The binder, an antibody Fv, covers a polar loop and the neighbouring strands of a Bacillus SpaA-like prealbumin fold domain-containing protein. Its heavy chain sits mainly over the loop, and its light chain reaches across the strands to an exposed phenylalanine. All structures and binding changes here are computed, not measured.

Target: MINDLKTGAVQLTKLGEKDDVLEGAEFKLVDANGKEIKTGLVTDQNGKIIVNDLKPGTYQFVETKAPFGHELDETPVTFAIPFNPEKLVSV

Starting design: VH: EVQLQQSGAELVKPGASVKLSCTASGFTLTDYAIHWVKQRPEQGLEWIGRIDPKNGDTRYDPKFQGKATITADTSSNSAYLQVSSLTSEDTAVYYCARPPDHDDDDDYWGQGTSVTVSS VL: DIQMTQTTSSLSASLGDRVTISCRASQDIKSGLNWYQQKPDGTVKLLIYYAKNLQSGVPSRFSGSGSGTDYSLTISNLEQEDVATYFCQQDFSLPHTFGGGTKLEIK

Modelled complex:
Amino acid sequence: MINDLKTGAVQLTKLGEKDDVLEGAEFKLVDANGKEIKTGLVTDQNGKIIVNDLKPGTYQFVETKAPFGHELDETPVTFAIPFNPEKLVSV
Amino acid sequence: EVQLQQSGAELVKPGASVKLSCTASGFTLTDYAIHWVKQRPEQGLEWIGRIDPKNGDTRYDPKFQGKATITADTSSNSAYLQVSSLTSEDTAVYYCARPPDHDDDDDYWGQGTSVTVSS
Amino acid sequence: DIQMTQTTSSLSASLGDRVTISCRASQDIKSGLNWYQQKPDGTVKLLIYYAKNLQSGVPSRFSGSGSGTDYSLTISNLEQEDVATYFCQQDFSLPHTFGGGTKLEIK
């Protein structure tokens, strides 16, 4: 039996020390327990990644490759998709 | 039948190390995150850390960084918790667990391993 | 670290009662909250995940509620098998952390 679940989306923005956007950073997306959901996510020319179709739950972005000229920062960026999501989550 | 079977009770001396095992039946252990939880006598549960599926990355509570080491081994279908430089604070029951994830709603806990650190 | 507080360390209730166990997080955990049951023999199992989702095989008399920093577990029609210690746990942020537990007894 399959019920349609409402899903949400998230936008990540990668910024440098001068608040400039950073293209070319690679990330993975994992759930609260470390299960990989998506890999190979790369920030675009506006320093952004958008991921759609996420079920309600807790997630983390983890940088897997630093943008050119920068050091890798593997600190997880945590966000949640709420029940009945209506807005893009921004991190 | 799916289960996590933990190694037997340990009586150890201060300053030593102990390595506890957690063996999976009915699933491939390294396909799932395995968490370790500590419970001191008459006290609550304390998350130690986890080992992530496939790649084997580990995450620890800072309180256990350098004290605890989590590993996993595909050939034995087991995860391990090593606790080093034992003191009386390490006397506890240690649990392994496979919590639900994005792809699998099942929850499994081992039966716990009692470690007693005694002079 | 996110601290999880269960201010009631023990409570006593009668068979058939409805009991509510509270849990407070030190910061918003966005419903990343689980409830675990530990029986007197040490057996641990998950009851509720992501604040209000009932784990498979758990009786429907268990329910979870709350958001933000304040969460609750409710047990309706209390049964003898519900004698246990109940722990909340957040998995929103590393390190995952447990509340101190609430021991439930039948009087």

Binder residues carry H: (heavy) or L: (light) and are numbered sequentially along each chain, while target residues have no prefix. Each trial modifies the current lead, initially the starting design.

## Trial 1: H:P99Y + L:H96I

H:P99 in CDR-H3 rests against N33, and L:H96 in CDR-L3 hydrogen-bonds to the A32 backbone. Against the current lead, predicted binding is far worse. The variant cannot be placed reliably. Tyrosine may crowd the loop, though neither swap is isolated.

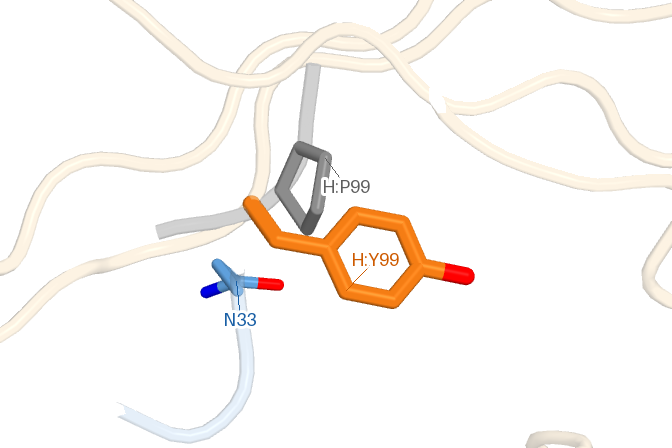
H:P99Y beside N33, with the old side chain gray, the new one orange and target residues blue. Dashes in these pictures mark polar contacts in a single prediction; a bond that most other predictions lack is treated as absent in the text.

## Trial 2: H:P99L + L:Y50P

H:P99 touches N33, while L:Y50 in CDR-L2 lies against P56, G57 and F83 and hydrogen-bonds to the I81 backbone. Swap in leucine and proline, and the binder is expected to match the current lead. Leucine grazes N33 and proline keeps only F83. New contacts elsewhere, including a salt bridge from H:D101 to K35, may compensate.

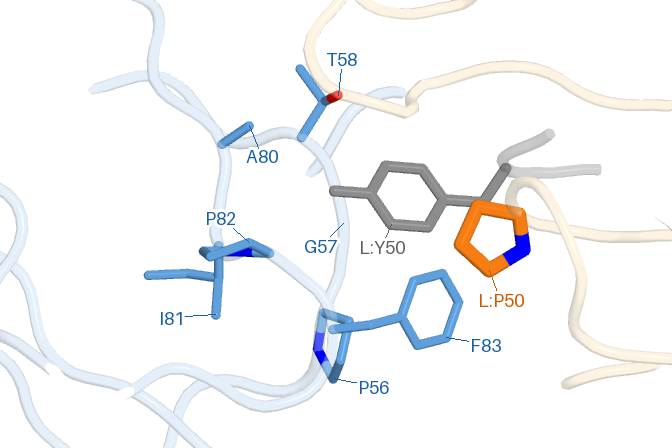
L:Y50P with P56, G57, I81 and F83.

## Trial 3: L:G32P

L:G32 in CDR-L1 just brushes T58. The proline variant is predicted to bind about as well as the current lead. Its compact ring also only brushes T58, and contacts gained and lost around the target loop appear to balance.

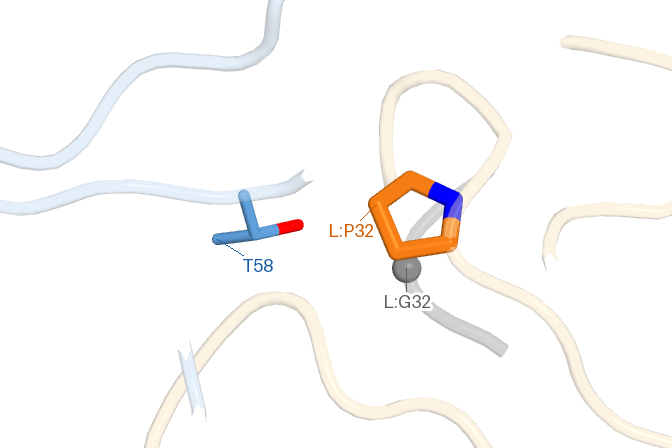
L:G32P next to T58.

## Trial 4: H:D31N + L:G32L

H:D31 in CDR-H1 has marginal contact with K35, as L:G32 does with T58. The bottom line is poorer predicted binding. No dependable pose emerges. Leucine may be too bulky, or the lost negative charge near K35 may matter.

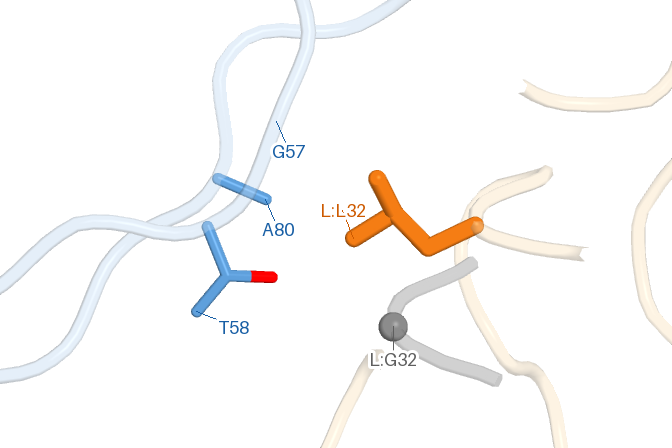
L:G32L with G57, T58 and A80.

## Trial 5: L:H96F

L:H96 hydrogen-bonds to the A32 backbone. Compared with the current lead, phenylalanine gives equivalent computed binding. It loses the bond and only skims A32 and N33, suggesting that the bond is dispensable, at least while a ring remains.

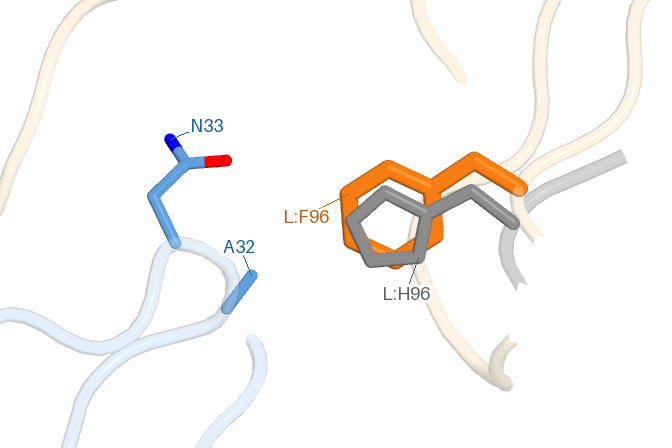
L:H96F beside A32 and N33.

## Trial 6: L:Y50D

L:Y50 covers P56, G57 and F83 and bonds to the I81 backbone. Swap in aspartate and the binder ends up far weaker in the prediction. It has no trustworthy pose, plausibly because burying a charge against this largely nonpolar patch is costly.

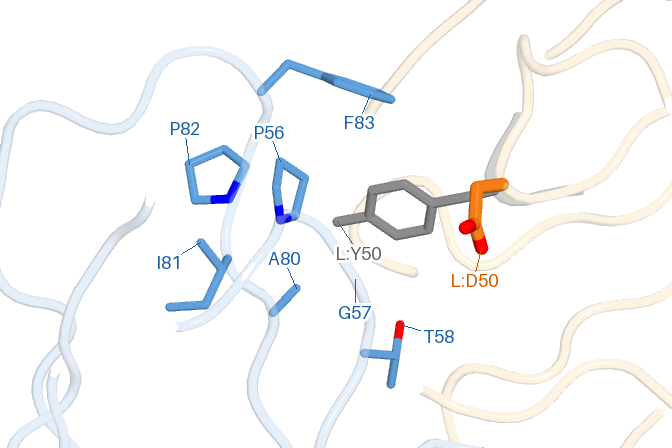
L:Y50D laid onto the earlier design's pose, near P56, G57, I81 and F83.

## Trial 7: L:K52R + L:N53S

In CDR-L2, L:K52 leans on F83 and L:N53 hardly reaches it. The variant is predicted to bind more avidly than the current lead, and both swaps carry forward. The contacts are unchanged and do not explain the gain. Arginine's flat guanidinium group can stack on aromatic rings, but either swap could be responsible.

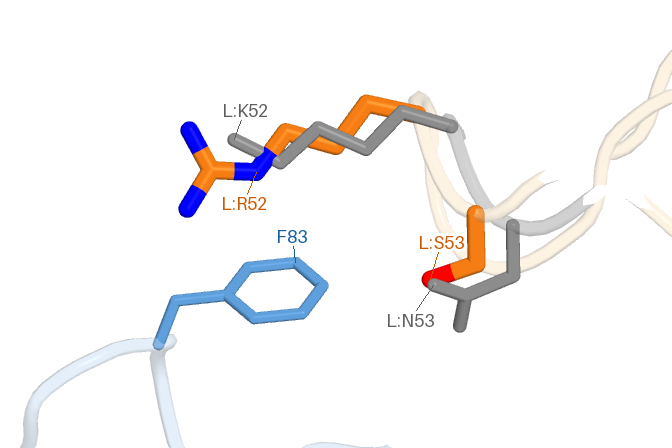
L:K52R + L:N53S beside F83.

## Trial 8: H:R50L

H:R50 in CDR-H2 bonds to the A32 backbone and presses on N33. The upshot of leucine is that modelled binding is essentially unaffected. It gives up the bond and scarcely meets N33, perhaps offset as H:H35 bonds to the N33 backbone and H:A33 reaches G34.

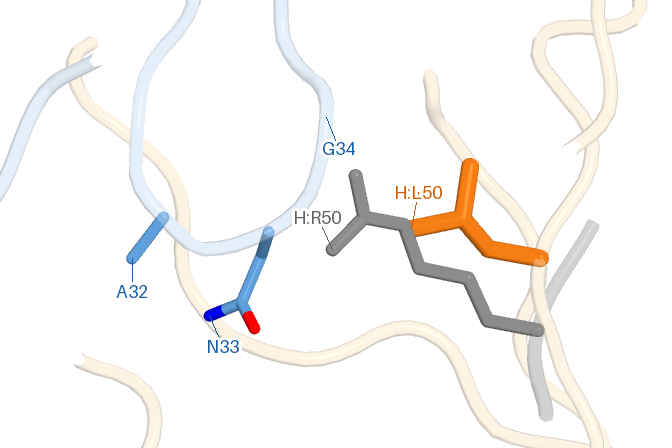
H:R50L with A32, N33 and G34.

## Trial 9: L:G32Q

L:G32 sits at the edge of contact with T58. Relative to the current lead, glutamine is computed to bind far worse. Its placement is uncertain. Since glycine and proline are tolerated, there is probably too little room for a long side chain.

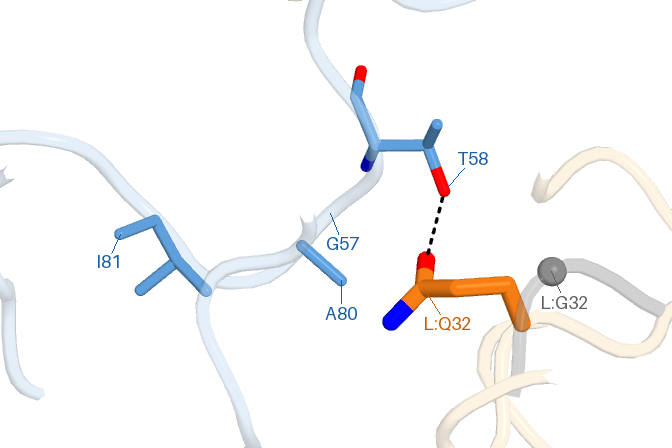
L:G32Q among G57, T58, A80 and I81.

## Trial 10: L:Y50L

L:Y50 spans P56, G57 and F83 and bonds to the target backbone. Put in leucine and the binder is predicted to hold on much like the current lead. Only the packing against G57 remains, so a suitably shaped nonpolar residue can apparently stand in for tyrosine.

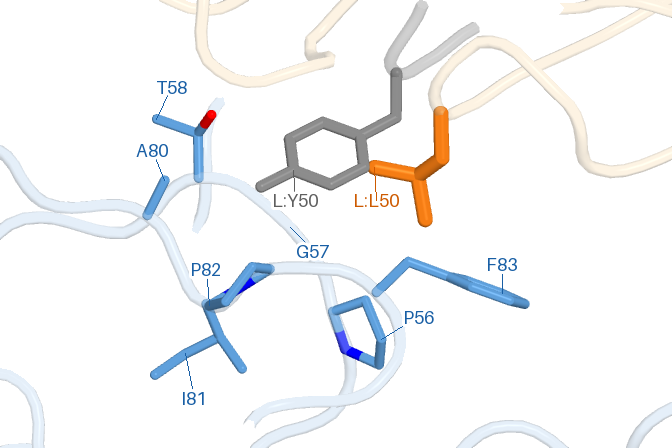
L:Y50L facing P56, G57, I81 and F83.

## Trial 11: L:S31Y

L:S31 in CDR-L1 makes no consistent contact with the target. The tyrosine variant is expected to bind more tightly, and it becomes the current lead. Its ring reaches F83, probably burying more of that side chain alongside L:Y50 and L:R52.

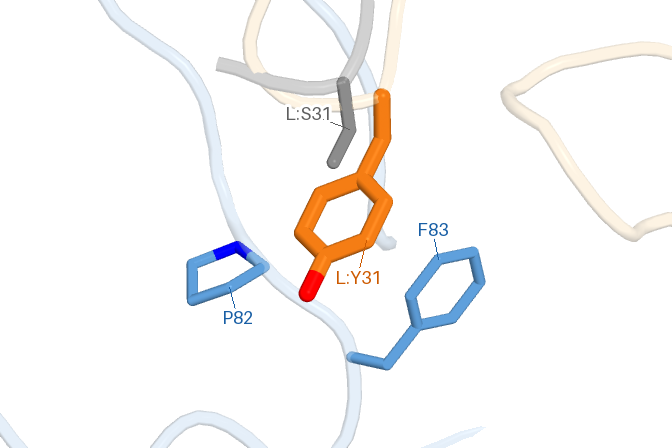
L:S31Y near P82 and F83.

## Trial 12: H:H102W + L:Y50I

H:H102 in CDR-H3 nestles among D31, I37, K55 and Y59, bonding to the D31 and K55 backbones. L:Y50 covers its usual patch and bonds to the G57 and I81 backbones. The bottom line is much poorer predicted binding. Tryptophan keeps its backbone bonds but trades packing against K55 and Y59 for K35. Isoleucine touches P56 and F83 without hydrogen bonds. Either could fit badly, despite a new salt bridge from H:D105 to K55.

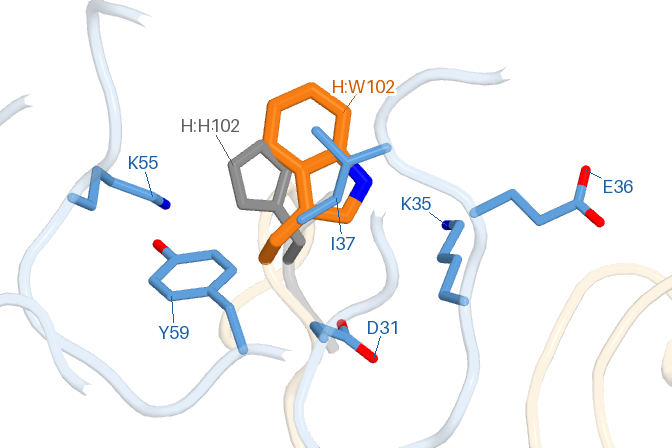
H:H102W among D31, K35, I37, K55 and Y59.

## Trial 13: L:Y31F

L:Y31 rests on F83. Against the current lead, phenylalanine is predicted to be equivalent, so tyrosine stays. The F83 contact persists, suggesting that the ring matters more than the hydroxyl.

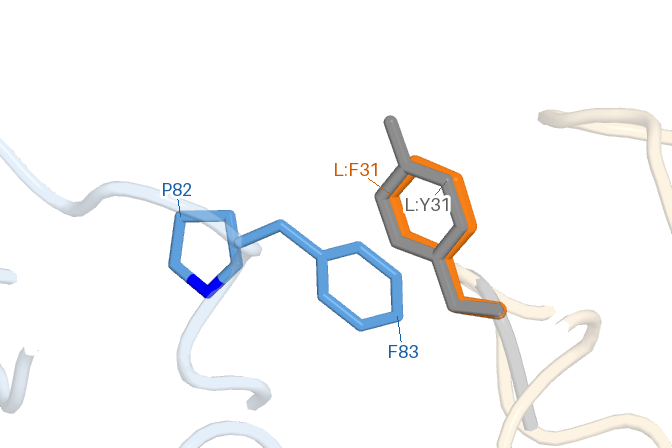
L:Y31F near P82 and F83.

## Trial 14: H:D101W

H:D101 in CDR-H3 forms a salt bridge with K35 while sitting near the like-charged D31. Swap in tryptophan and the modelled binder ends up far weaker. It still touches K35, but the bridge is gone, H:H102 loses D31 and H:P53 loses G34. The aspartate likely supplies both charge pairing and a fit that keeps its neighbours seated.

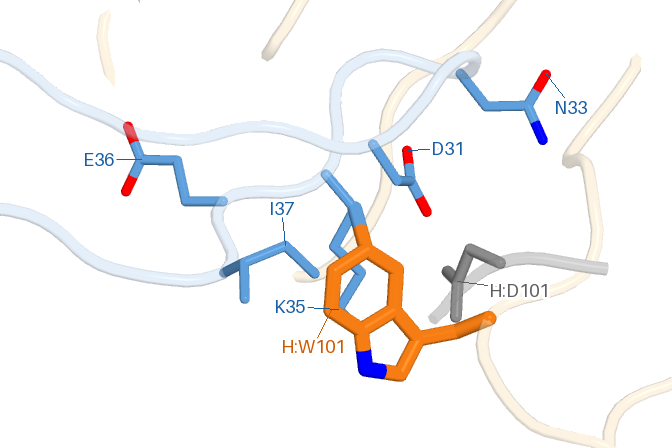
H:D101W with D31, N33 and K35.

## Trial 15: L:Y50V

L:Y50 contacts P56, G57, I81 and F83. The valine variant is predicted to bind less avidly than the current lead. Valine meets P56, G57 and P82 without hydrogen bonds. Although L:D91 gains a bond to T58, L:Y31 and L:R52 lose F83 and L:K30 loses A80. Unlike leucine, this short, beta-branched residue may shift the surrounding loops.

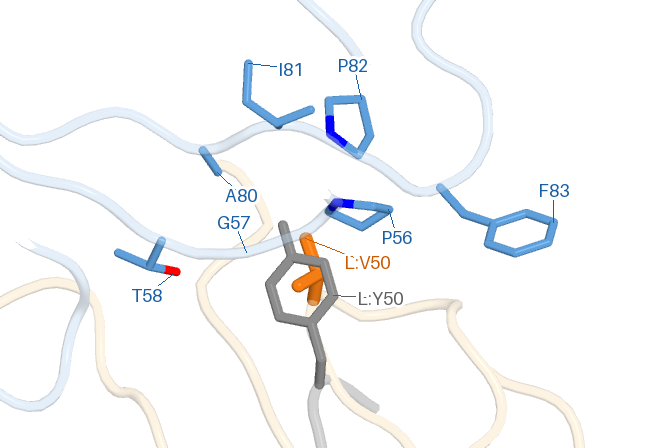
L:Y50V with P56, G57, P82 and F83.

## Trial 16: L:F92D

L:F92 in CDR-L3 lies across the strand residues T58 and T78. The net result of aspartate is far poorer computed binding. No reliable complex is found. A small carboxylate presumably cannot replace a ring covering two threonines.

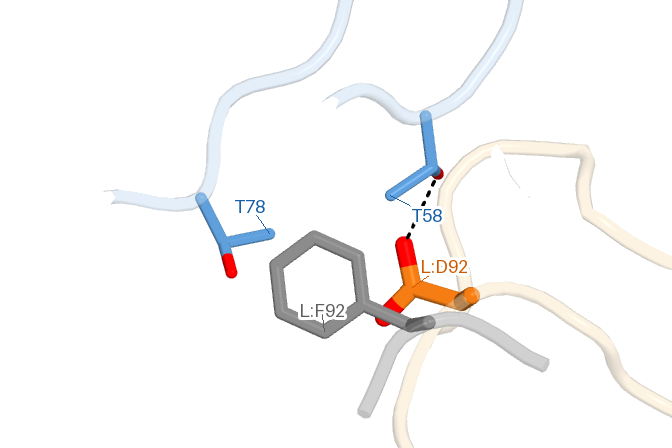
L:F92D beside T58 and T78.

## Trial 17: H:A33V

H:A33 in CDR-H1 touches the target's N33. Compared with the current lead, valine gives better predicted binding and is kept. It lies against G34 and K35, while E36 gains a salt bridge from H:K54 and a hydrogen bond from H:N55. These gains seem to outweigh H:D52 approaching the like-charged E36 and reduced packing by H:H102.

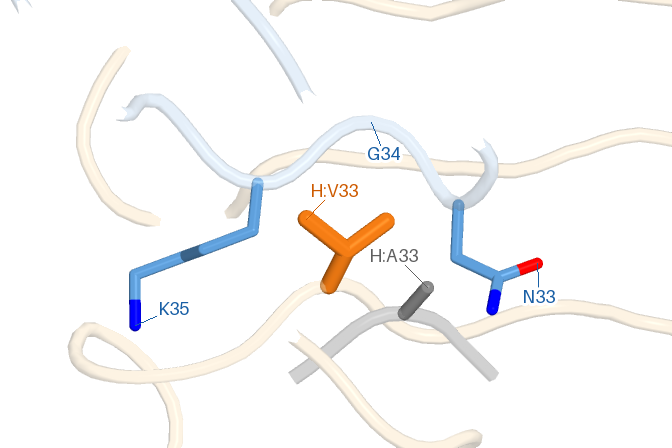
H:A33V with N33, G34 and K35.

## Trial 18: H:P100I

H:P100 in CDR-H3 makes a backbone hydrogen bond with N33. Swap in isoleucine and expected binding stays level with the current lead, which is retained. The bond survives, probably because it does not depend on this binder side chain.

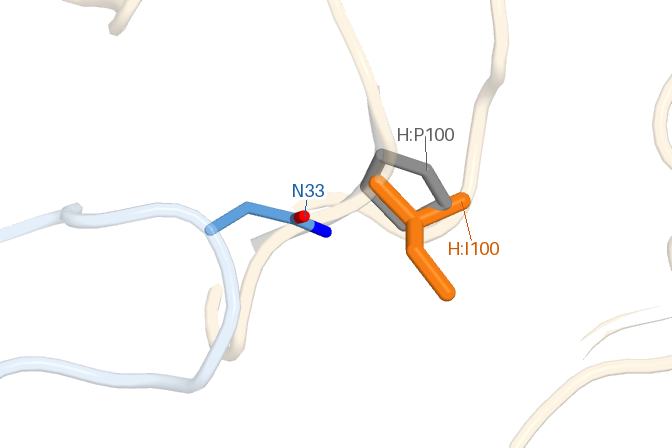
H:P100I beside N33.

## What this target wants

The best design carries H:A33V + L:S31Y + L:K52R + L:N53S. Its interface is confidently modelled, and it is predicted to bind far better than the start.

Final design: VH: EVQLQQSGAELVKPGASVKLSCTASGFTLTDYVIHWVKQRPEQGLEWIGRIDPKNGDTRYDPKFQGKATITADTSSNSAYLQVSSLTSEDTAVYYCARPPDHDDDDDYWGQGTSVTVSS VL: DIQMTQTTSSLSASLGDRVTISCRASQDIKYGLNWYQQKPDGTVKLLIYYARSLQSGVPSRFSGSGSGTDYSLTISNLEQEDVATYFCQQDFSLPHTFGGGTKLEIK

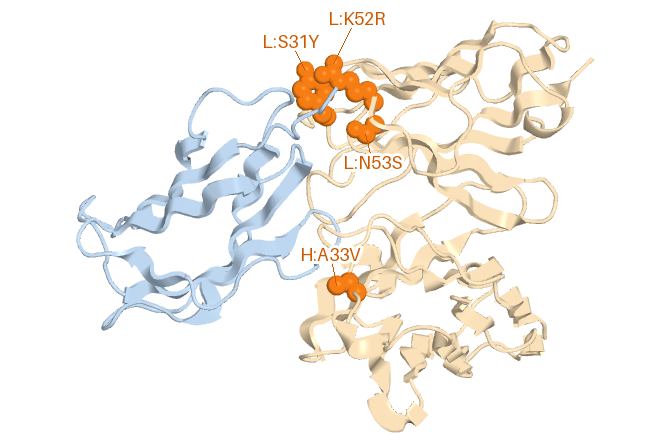
The final complex, with the target pale blue, the binder pale orange and changed side chains as orange spheres.

Along the target loop from A32 to I37, the predictions favor compact side chains and complementary charges. Valine at H:33 fits against G34 and K35, aspartate at H:101 pairs with K35, and H:K54 and H:N55 engage E36. H:H35 holds N33, H:H102 meets D31 and I37, and H:D57 pairs with nearby K28, although none of these three is varied alone.

Around F83, the predictions favor an aromatic ring at L:31, arginine at L:52 together with serine at L:53, and tyrosine at L:50, where leucine also serves. Over T78 they favor keeping the phenylalanine at L:92.

The swaps to avoid are aspartate at L:50 or L:92, valine at L:50, long side chains at L:32 and tryptophan at H:101. The pairs H:P99Y + L:H96I and H:H102W + L:Y50I are also disfavored. Individual hydrogen bonds appear more negotiable, since either H:R50 or L:H96 can give up its bond to A32 with little predicted effect.